Side-chain preferences of a nanobody designed against an AlpA family regulator

The surface covered by the binder combines two loops with neighbouring stretches of helix, setting exposed nonpolar side chains and backbone groups beside several acidic residues. It belongs to an AlpA family transcriptional regulator from Alphaproteobacteria, and the sequence used may be a single domain of that protein. The binder is a nanobody of 122 residues, numbered sequentially along the chain. All structures and outcomes here are model predictions, and experiments might show different effects on binding.

Target sequence: MPNHPFPRTGYVRLSSILAPAGPIPVSKSTWWQGVKDGRFPKPHKLGPRTTVWKAEDIRSLFESEDAGDV

Starting design: EVQLQASGGGLVQAGGSLRLSCAASGSTKGIQSMAWYRQSPGKERELVAKSGILGPKYADSVKGRFTISNDAAKNTVDLQMNSLKPEDTAVYYCNARIRNFRVEDSELYDVWGQGTQVTVSS

At the outset, the binder's CDR1 reaches target D37 through K29 and the backbone of target R39 through Q32. In CDR2, I53 and L54 lie against target I24, P25, F40, F62 and E65, while K57 pairs with target D66. CDR3 contributes R99, F101 and R102, which gather around target K36, G38 to P41, S60 and L61. Each round substitutes residues in the best design so far and is judged against it.

The first round makes R102T in CDR3, and predicted binding is essentially unchanged. The arginine hydrogen-bonds to the backbone of target K36 and rests against G38, whereas the shorter threonine loses both contacts and meets target K42. The new contact may offset the loss, or the old ones may contribute little. The starting design is retained.

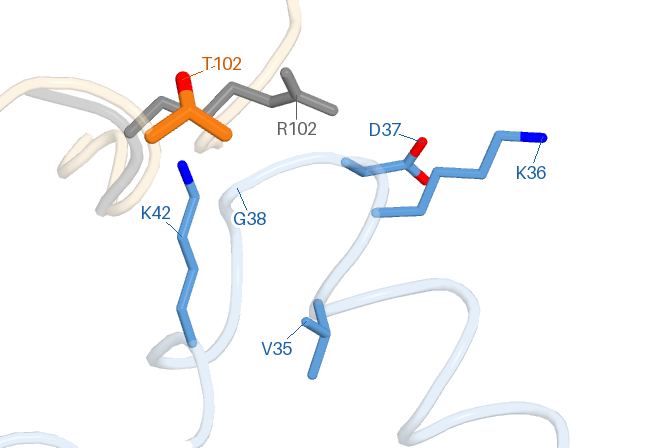
R102T near target K36, G38 and K42, with the old side chain in gray, the new one in orange and target residues in blue. The close-ups each come from a single predicted structure, whose polar contacts are dashed; the text follows the consensus of the predictions, so the two can differ.

Round two combines G52R in CDR2 with R97S in CDR3, and the variant is expected to be a weaker binder. Beforehand, G52 only grazes target E65, and R97 is similarly loose against target S64 and A67. Afterwards the model cannot place the binder reliably. An arginine might seem suited to this acidic region, yet there may be no room for it where a glycine stood. The pair does not separate the two effects, and both are dropped.

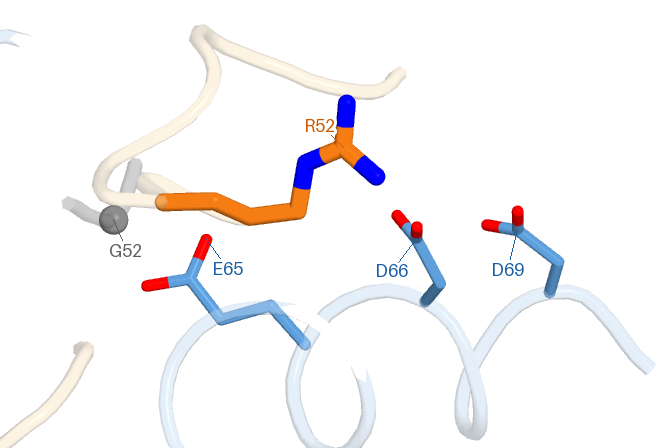
G52R beside target E65, D66 and D69.

With L54Y in CDR2, round three is neither superior nor inferior by the score. Like the leucine, the tyrosine lies against target P25, F62 and E65, and it adds a hydrogen bond to the backbone of P23. The site evidently accommodates a ring, but the extra bond brings no clear gain, perhaps because the hydroxyl must give up water to form it. Leucine stays.

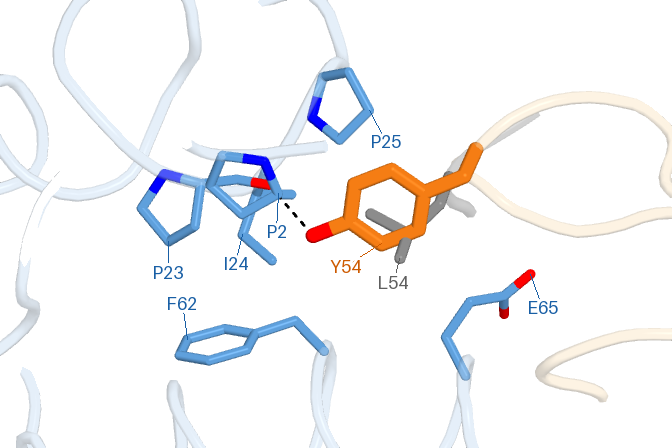
L54Y among target P23, P25, F62 and E65.

S33G, made in CDR1 in round four, leaves predicted binding about where it was. The serine barely reaches target E65, and the glycine has no lasting contact. Elsewhere, binder L54 gains a backbone hydrogen bond to E65 and loses touch with target P25. The serine side chain seems to matter little, but its removal offers no advantage and is not kept.

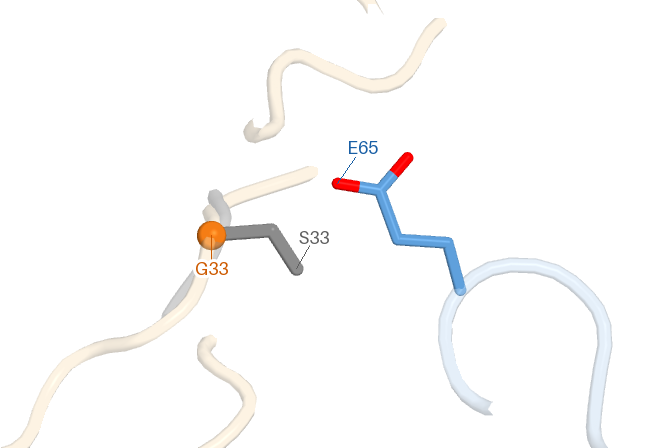
S33G next to target E65.

In round five, R99A in CDR3 is predicted to diminish binding. The arginine donates a hydrogen bond to target S60, which the methyl group of alanine cannot do, and the variant has no dependable modelled position on the target. That bond, or the bulk of the long side chain, may help to seat CDR3. R99 remains.

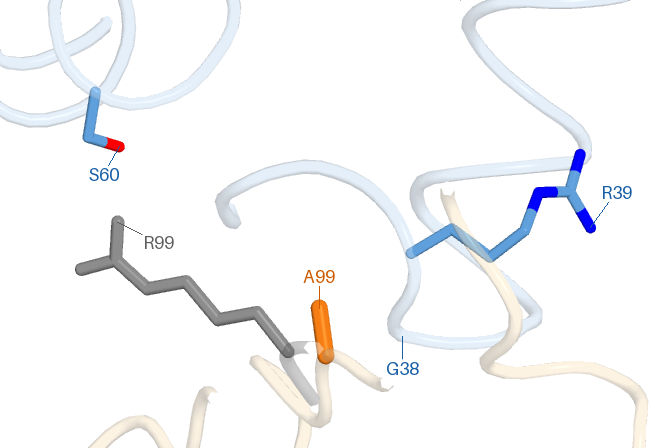
R99A with target G38, R39 and S60.

Round six introduces F101Y in CDR3, which is inferior by the score. The phenylalanine nestles among target G38, R39, F40, P41 and L61, while its backbone hydrogen-bonds to that of G38. With tyrosine, the placement of the binder becomes uncertain. The only chemical difference is a hydroxyl at the tip of the ring, which plausibly points into a snug space without a polar partner. The substitution is discarded.

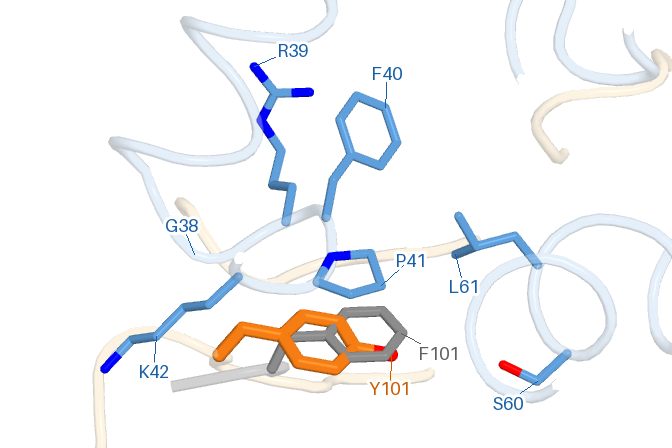
F101Y against target G38 to K42, S60 and L61.

The pair Q32H/R102Y, spanning CDR1 and CDR3 in round seven, is expected to give a weaker binder. Both original residues hydrogen-bond to the target backbone, Q32 at R39 and R102 at K36, and no reliable complex emerges once they are replaced. Rigid rings may fail to reach where the flexible side chains did. The earlier tolerance of R102T casts some suspicion on Q32H, but tyrosine is much bulkier than threonine, so either could be responsible. Neither is carried forward.

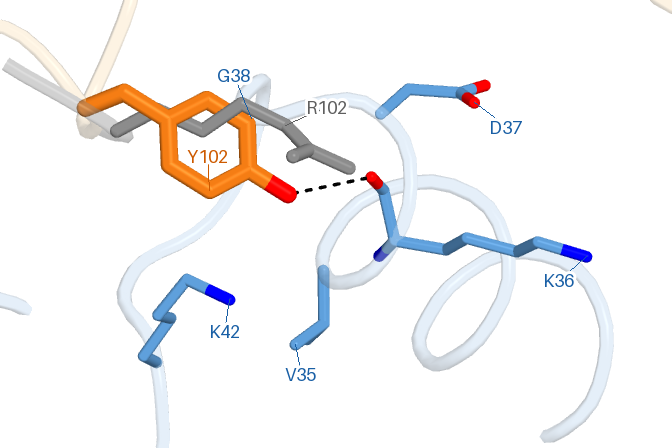
R102Y near target K36, D37, G38 and K42.

Round eight tests R99Q, and this is predicted to diminish binding. Glutamine can donate hydrogen bonds, yet it leaves the binder without a well-defined position, as alanine did. Polarity alone therefore seems insufficient. The reach of arginine toward target S60, or its positive charge near an acidic helix, may be what counts, and R99 is again retained.

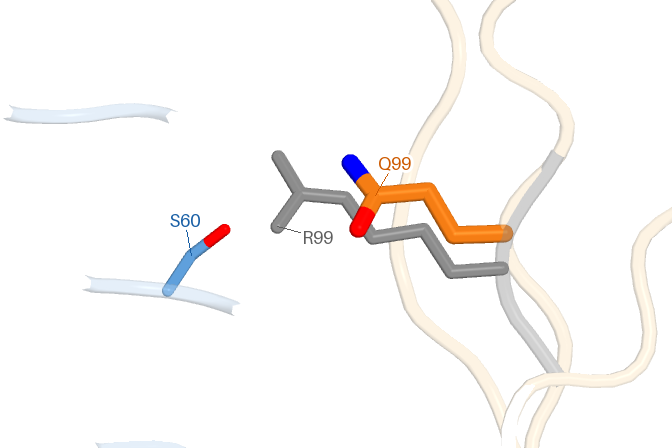
R99Q beside target S60.

In round nine, I53V in CDR2 has little effect on predicted binding. Isoleucine touches target I24, F40 and E65. Valine, one carbon smaller, keeps the packing against F40 and forms a backbone hydrogen bond to E65, while binder L54 slips away from target P25. Either branched nonpolar residue appears adequate here, and isoleucine stays.

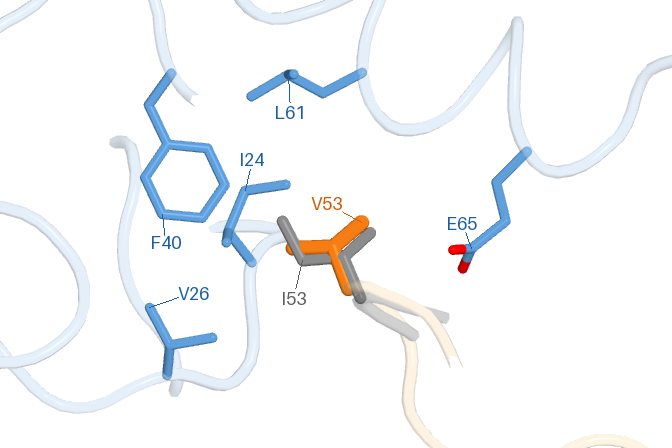
I53V among target I24, V26, F40, L61 and E65.

N100D, the CDR3 substitution of round ten, is predicted to boost binding. The asparagine only brushes target G38, and the aspartate is just as lightly engaged with D37 and G38, so direct contact does not explain the result. The differences lie nearby. Binder R102 exchanges its hydrogen bond to the K36 backbone for one to the D37 backbone and also packs against D37, while binder R97 bonds to the backbone of target S64. The aspartate may help to organize its arginine-rich loop. This variant becomes the best design so far.

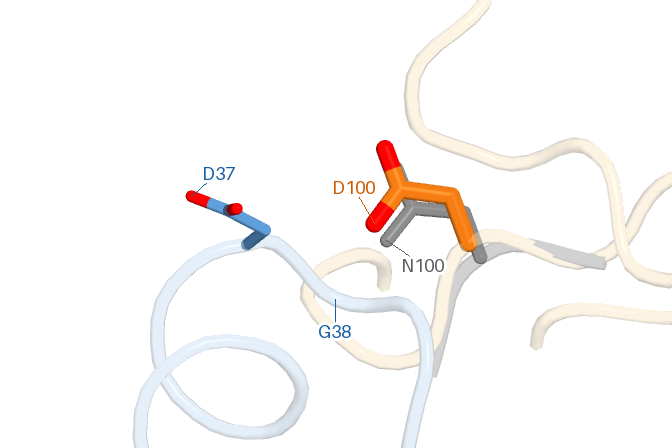
N100D close to target D37 and G38.

Round eleven adds L54F/F101W, and the result is superior by the score. In CDR2, L54 at this stage touches target F62 and makes a backbone hydrogen bond to E65, whereas F54 packs against P25, F62 and E65. In CDR3, W101 preserves all the contacts of the phenylalanine and extends to target D57. Binder R102 also gains contact with target K42, although I53 loses its packing on I24 and F40 and its backbone bond to E65.

Larger rings probably cover the nonpolar surfaces more fully, but this round cannot apportion the gain. The acceptance of tryptophan does suggest that the difficulty with tyrosine at 101 lies in its hydroxyl or shape more than its size. Both substitutions are carried forward.

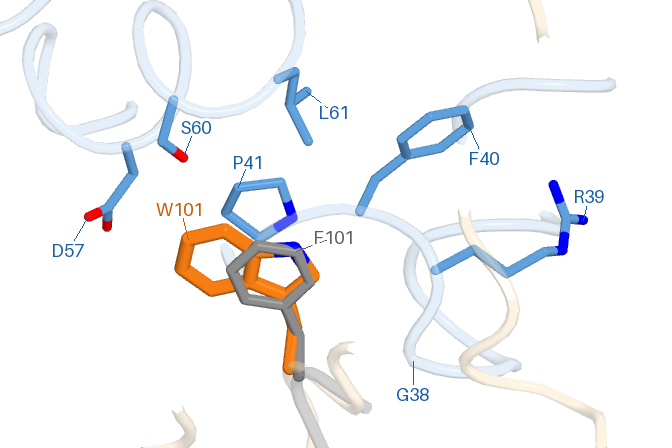
F101W surrounded by target G38 to P41, D57, S60 and L61.

R97S, made alone in round twelve, is expected to bind about as well as the best design so far. The arginine now only skims target S64, A67 and G68, and serine makes no persistent contact. Binder I53 returns to target F40 as R102 leaves target K42. This tolerance points toward G52R as the likelier problem in round two, although the surrounding design has since changed. R97 is kept.

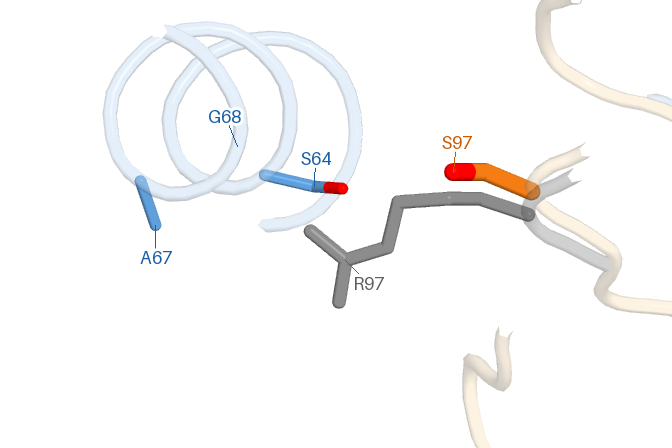
R97S near target S64, A67 and G68.

Round thirteen places K29F in CDR1 and yields what is expected to be a stronger binder. The lysine both packs against target D37 and forms a salt bridge with it, and phenylalanine retains only the packing. However, binder G30 now makes a backbone-to-backbone hydrogen bond with D37, and I53 regains target F40. Binder R102 trades its packing on D37 and K42 for a backbone hydrogen bond to K42. An exposed salt bridge is often worth little, and the ring may let CDR1 settle closer to the target. K29F joins the best design so far.

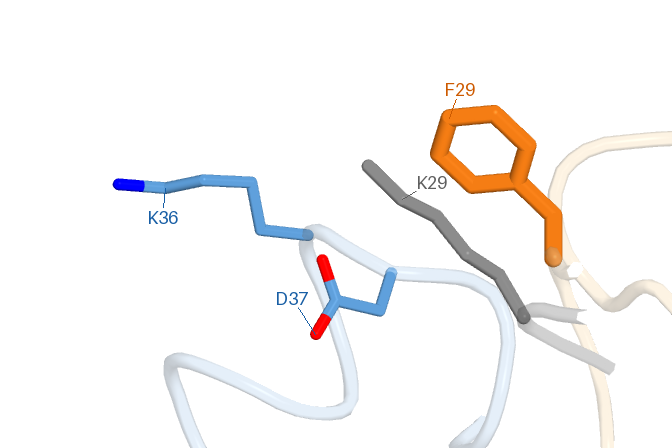
K29F alongside target K36 and D37.

In round fourteen, E107R in CDR3 makes no appreciable difference to predicted binding. Neither side chain holds a contact with the target. Although the site is rich in acidic residues, this charge reversal is presumably too distant to benefit from them, and it is not adopted.

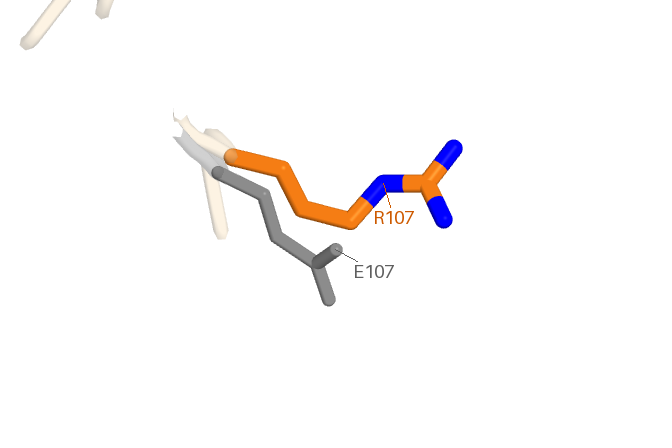
E107R, with no target residue close enough to be drawn.

D105N, also in CDR3, leaves round fifteen level by the score. The aspartate and its neutral counterpart both remain clear of the target, which suggests that the charge at this position matters little to the interface. The aspartate stays.

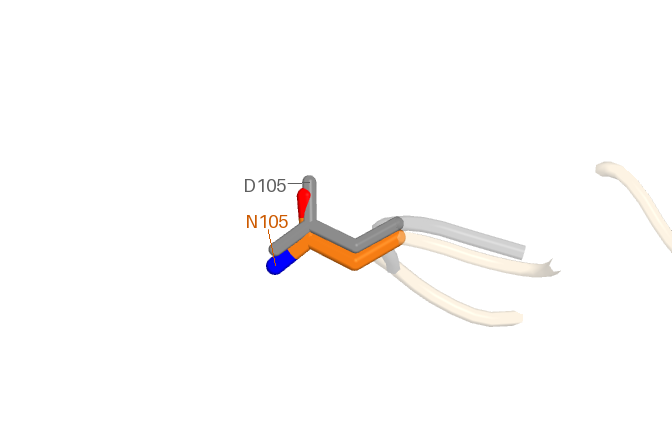
D105N, which has no target residue near enough to show.

Round sixteen makes F54L, restoring the original CDR2 residue, and is predicted to diminish binding. Leucine touches the same target residues as phenylalanine, namely P25, F62 and E65. Next to it, binder I53 loses target V26 and gains packing and a backbone hydrogen bond at E65. The broader ring probably fits this patch more closely or positions I53 better. This reversal isolates a benefit of F54 in the current design, without settling the separate contribution of W101. F54 is retained.

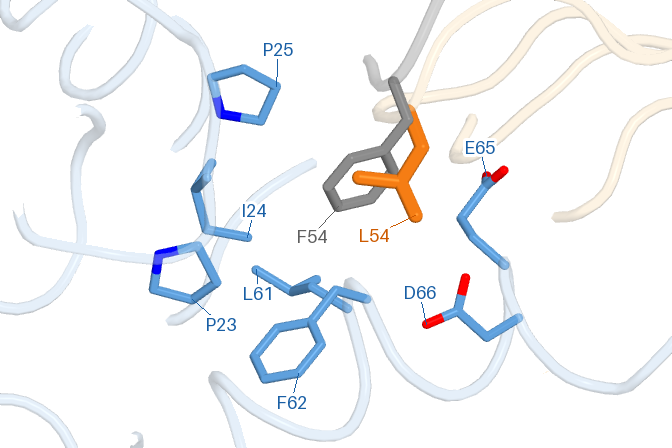
F54L among target P23, I24, P25, F62 and E65.

With L108M in CDR3, round seventeen shows no clear shift in predicted binding. Neither leucine nor methionine engages the target steadily. A contact appears between binder L47, in the framework, and target V70, but it brings no evident benefit, and leucine is kept.

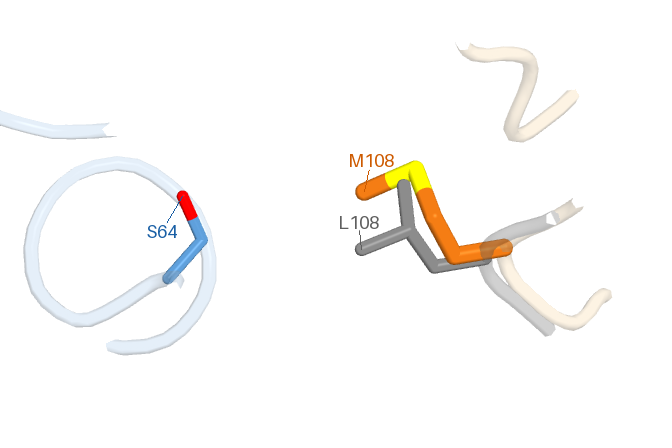
L108M in the vicinity of target S64.

The best design overall is therefore that of round thirteen, carrying K29F/L54F/N100D/F101W. It is far superior to the starting design by the score, although its interface is predicted with only moderate confidence.

Final design: EVQLQASGGGLVQAGGSLRLSCAASGSTFGIQSMAWYRQSPGKERELVAKSGIFGPKYADSVKGRFTISNDAAKNTVDLQMNSLKPEDTAVYYCNARIRDWRVEDSELYDVWGQGTQVTVSS

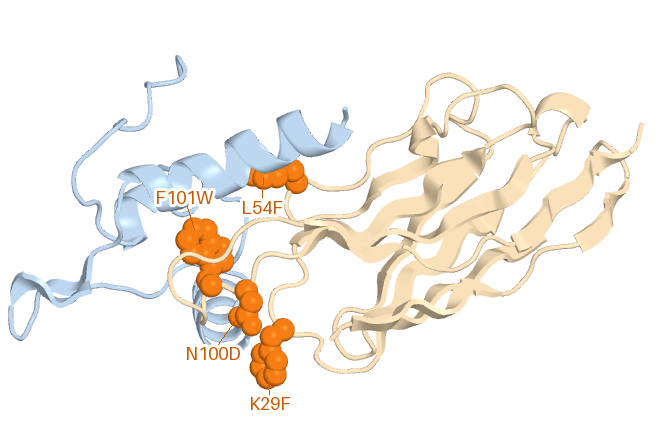
The whole final complex, with the target in pale blue, the binder in pale orange and the side chains that differ from the start as orange spheres.

Taken together, the predictions favor a binder that covers two largely nonpolar patches and hydrogen-bonds to the exposed target backbone. One patch, formed by target G38 to P41, D57 and L61, takes a large ring at binder position 101, with tryptophan in the best design. The other takes a branched nonpolar residue at 53, against target I24, V26 and F40, and phenylalanine in preference to leucine at 54, against target P25, F62 and E65. Along the backbone, binder G30, Q32, W101 and R102 bond to target D37, R39, G38 and K42 respectively, while binder K50 reaches the backbone of E65 and pairs with D69.

The predictions also favor phenylalanine over lysine at binder position 29, aspartate at 100 and arginine at 99, even though the bond from R99 to target S60 is not among the main contacts of the final model. They count against tyrosine at 101 and against alanine or glutamine at 99. G52R and Q32H/R102Y call for caution, with the caveat that none of these three was tested alone. The substitutions tried at 33, 97, 105, 107 and 108, where the binder has little or no hold on the target, offer no predicted gain.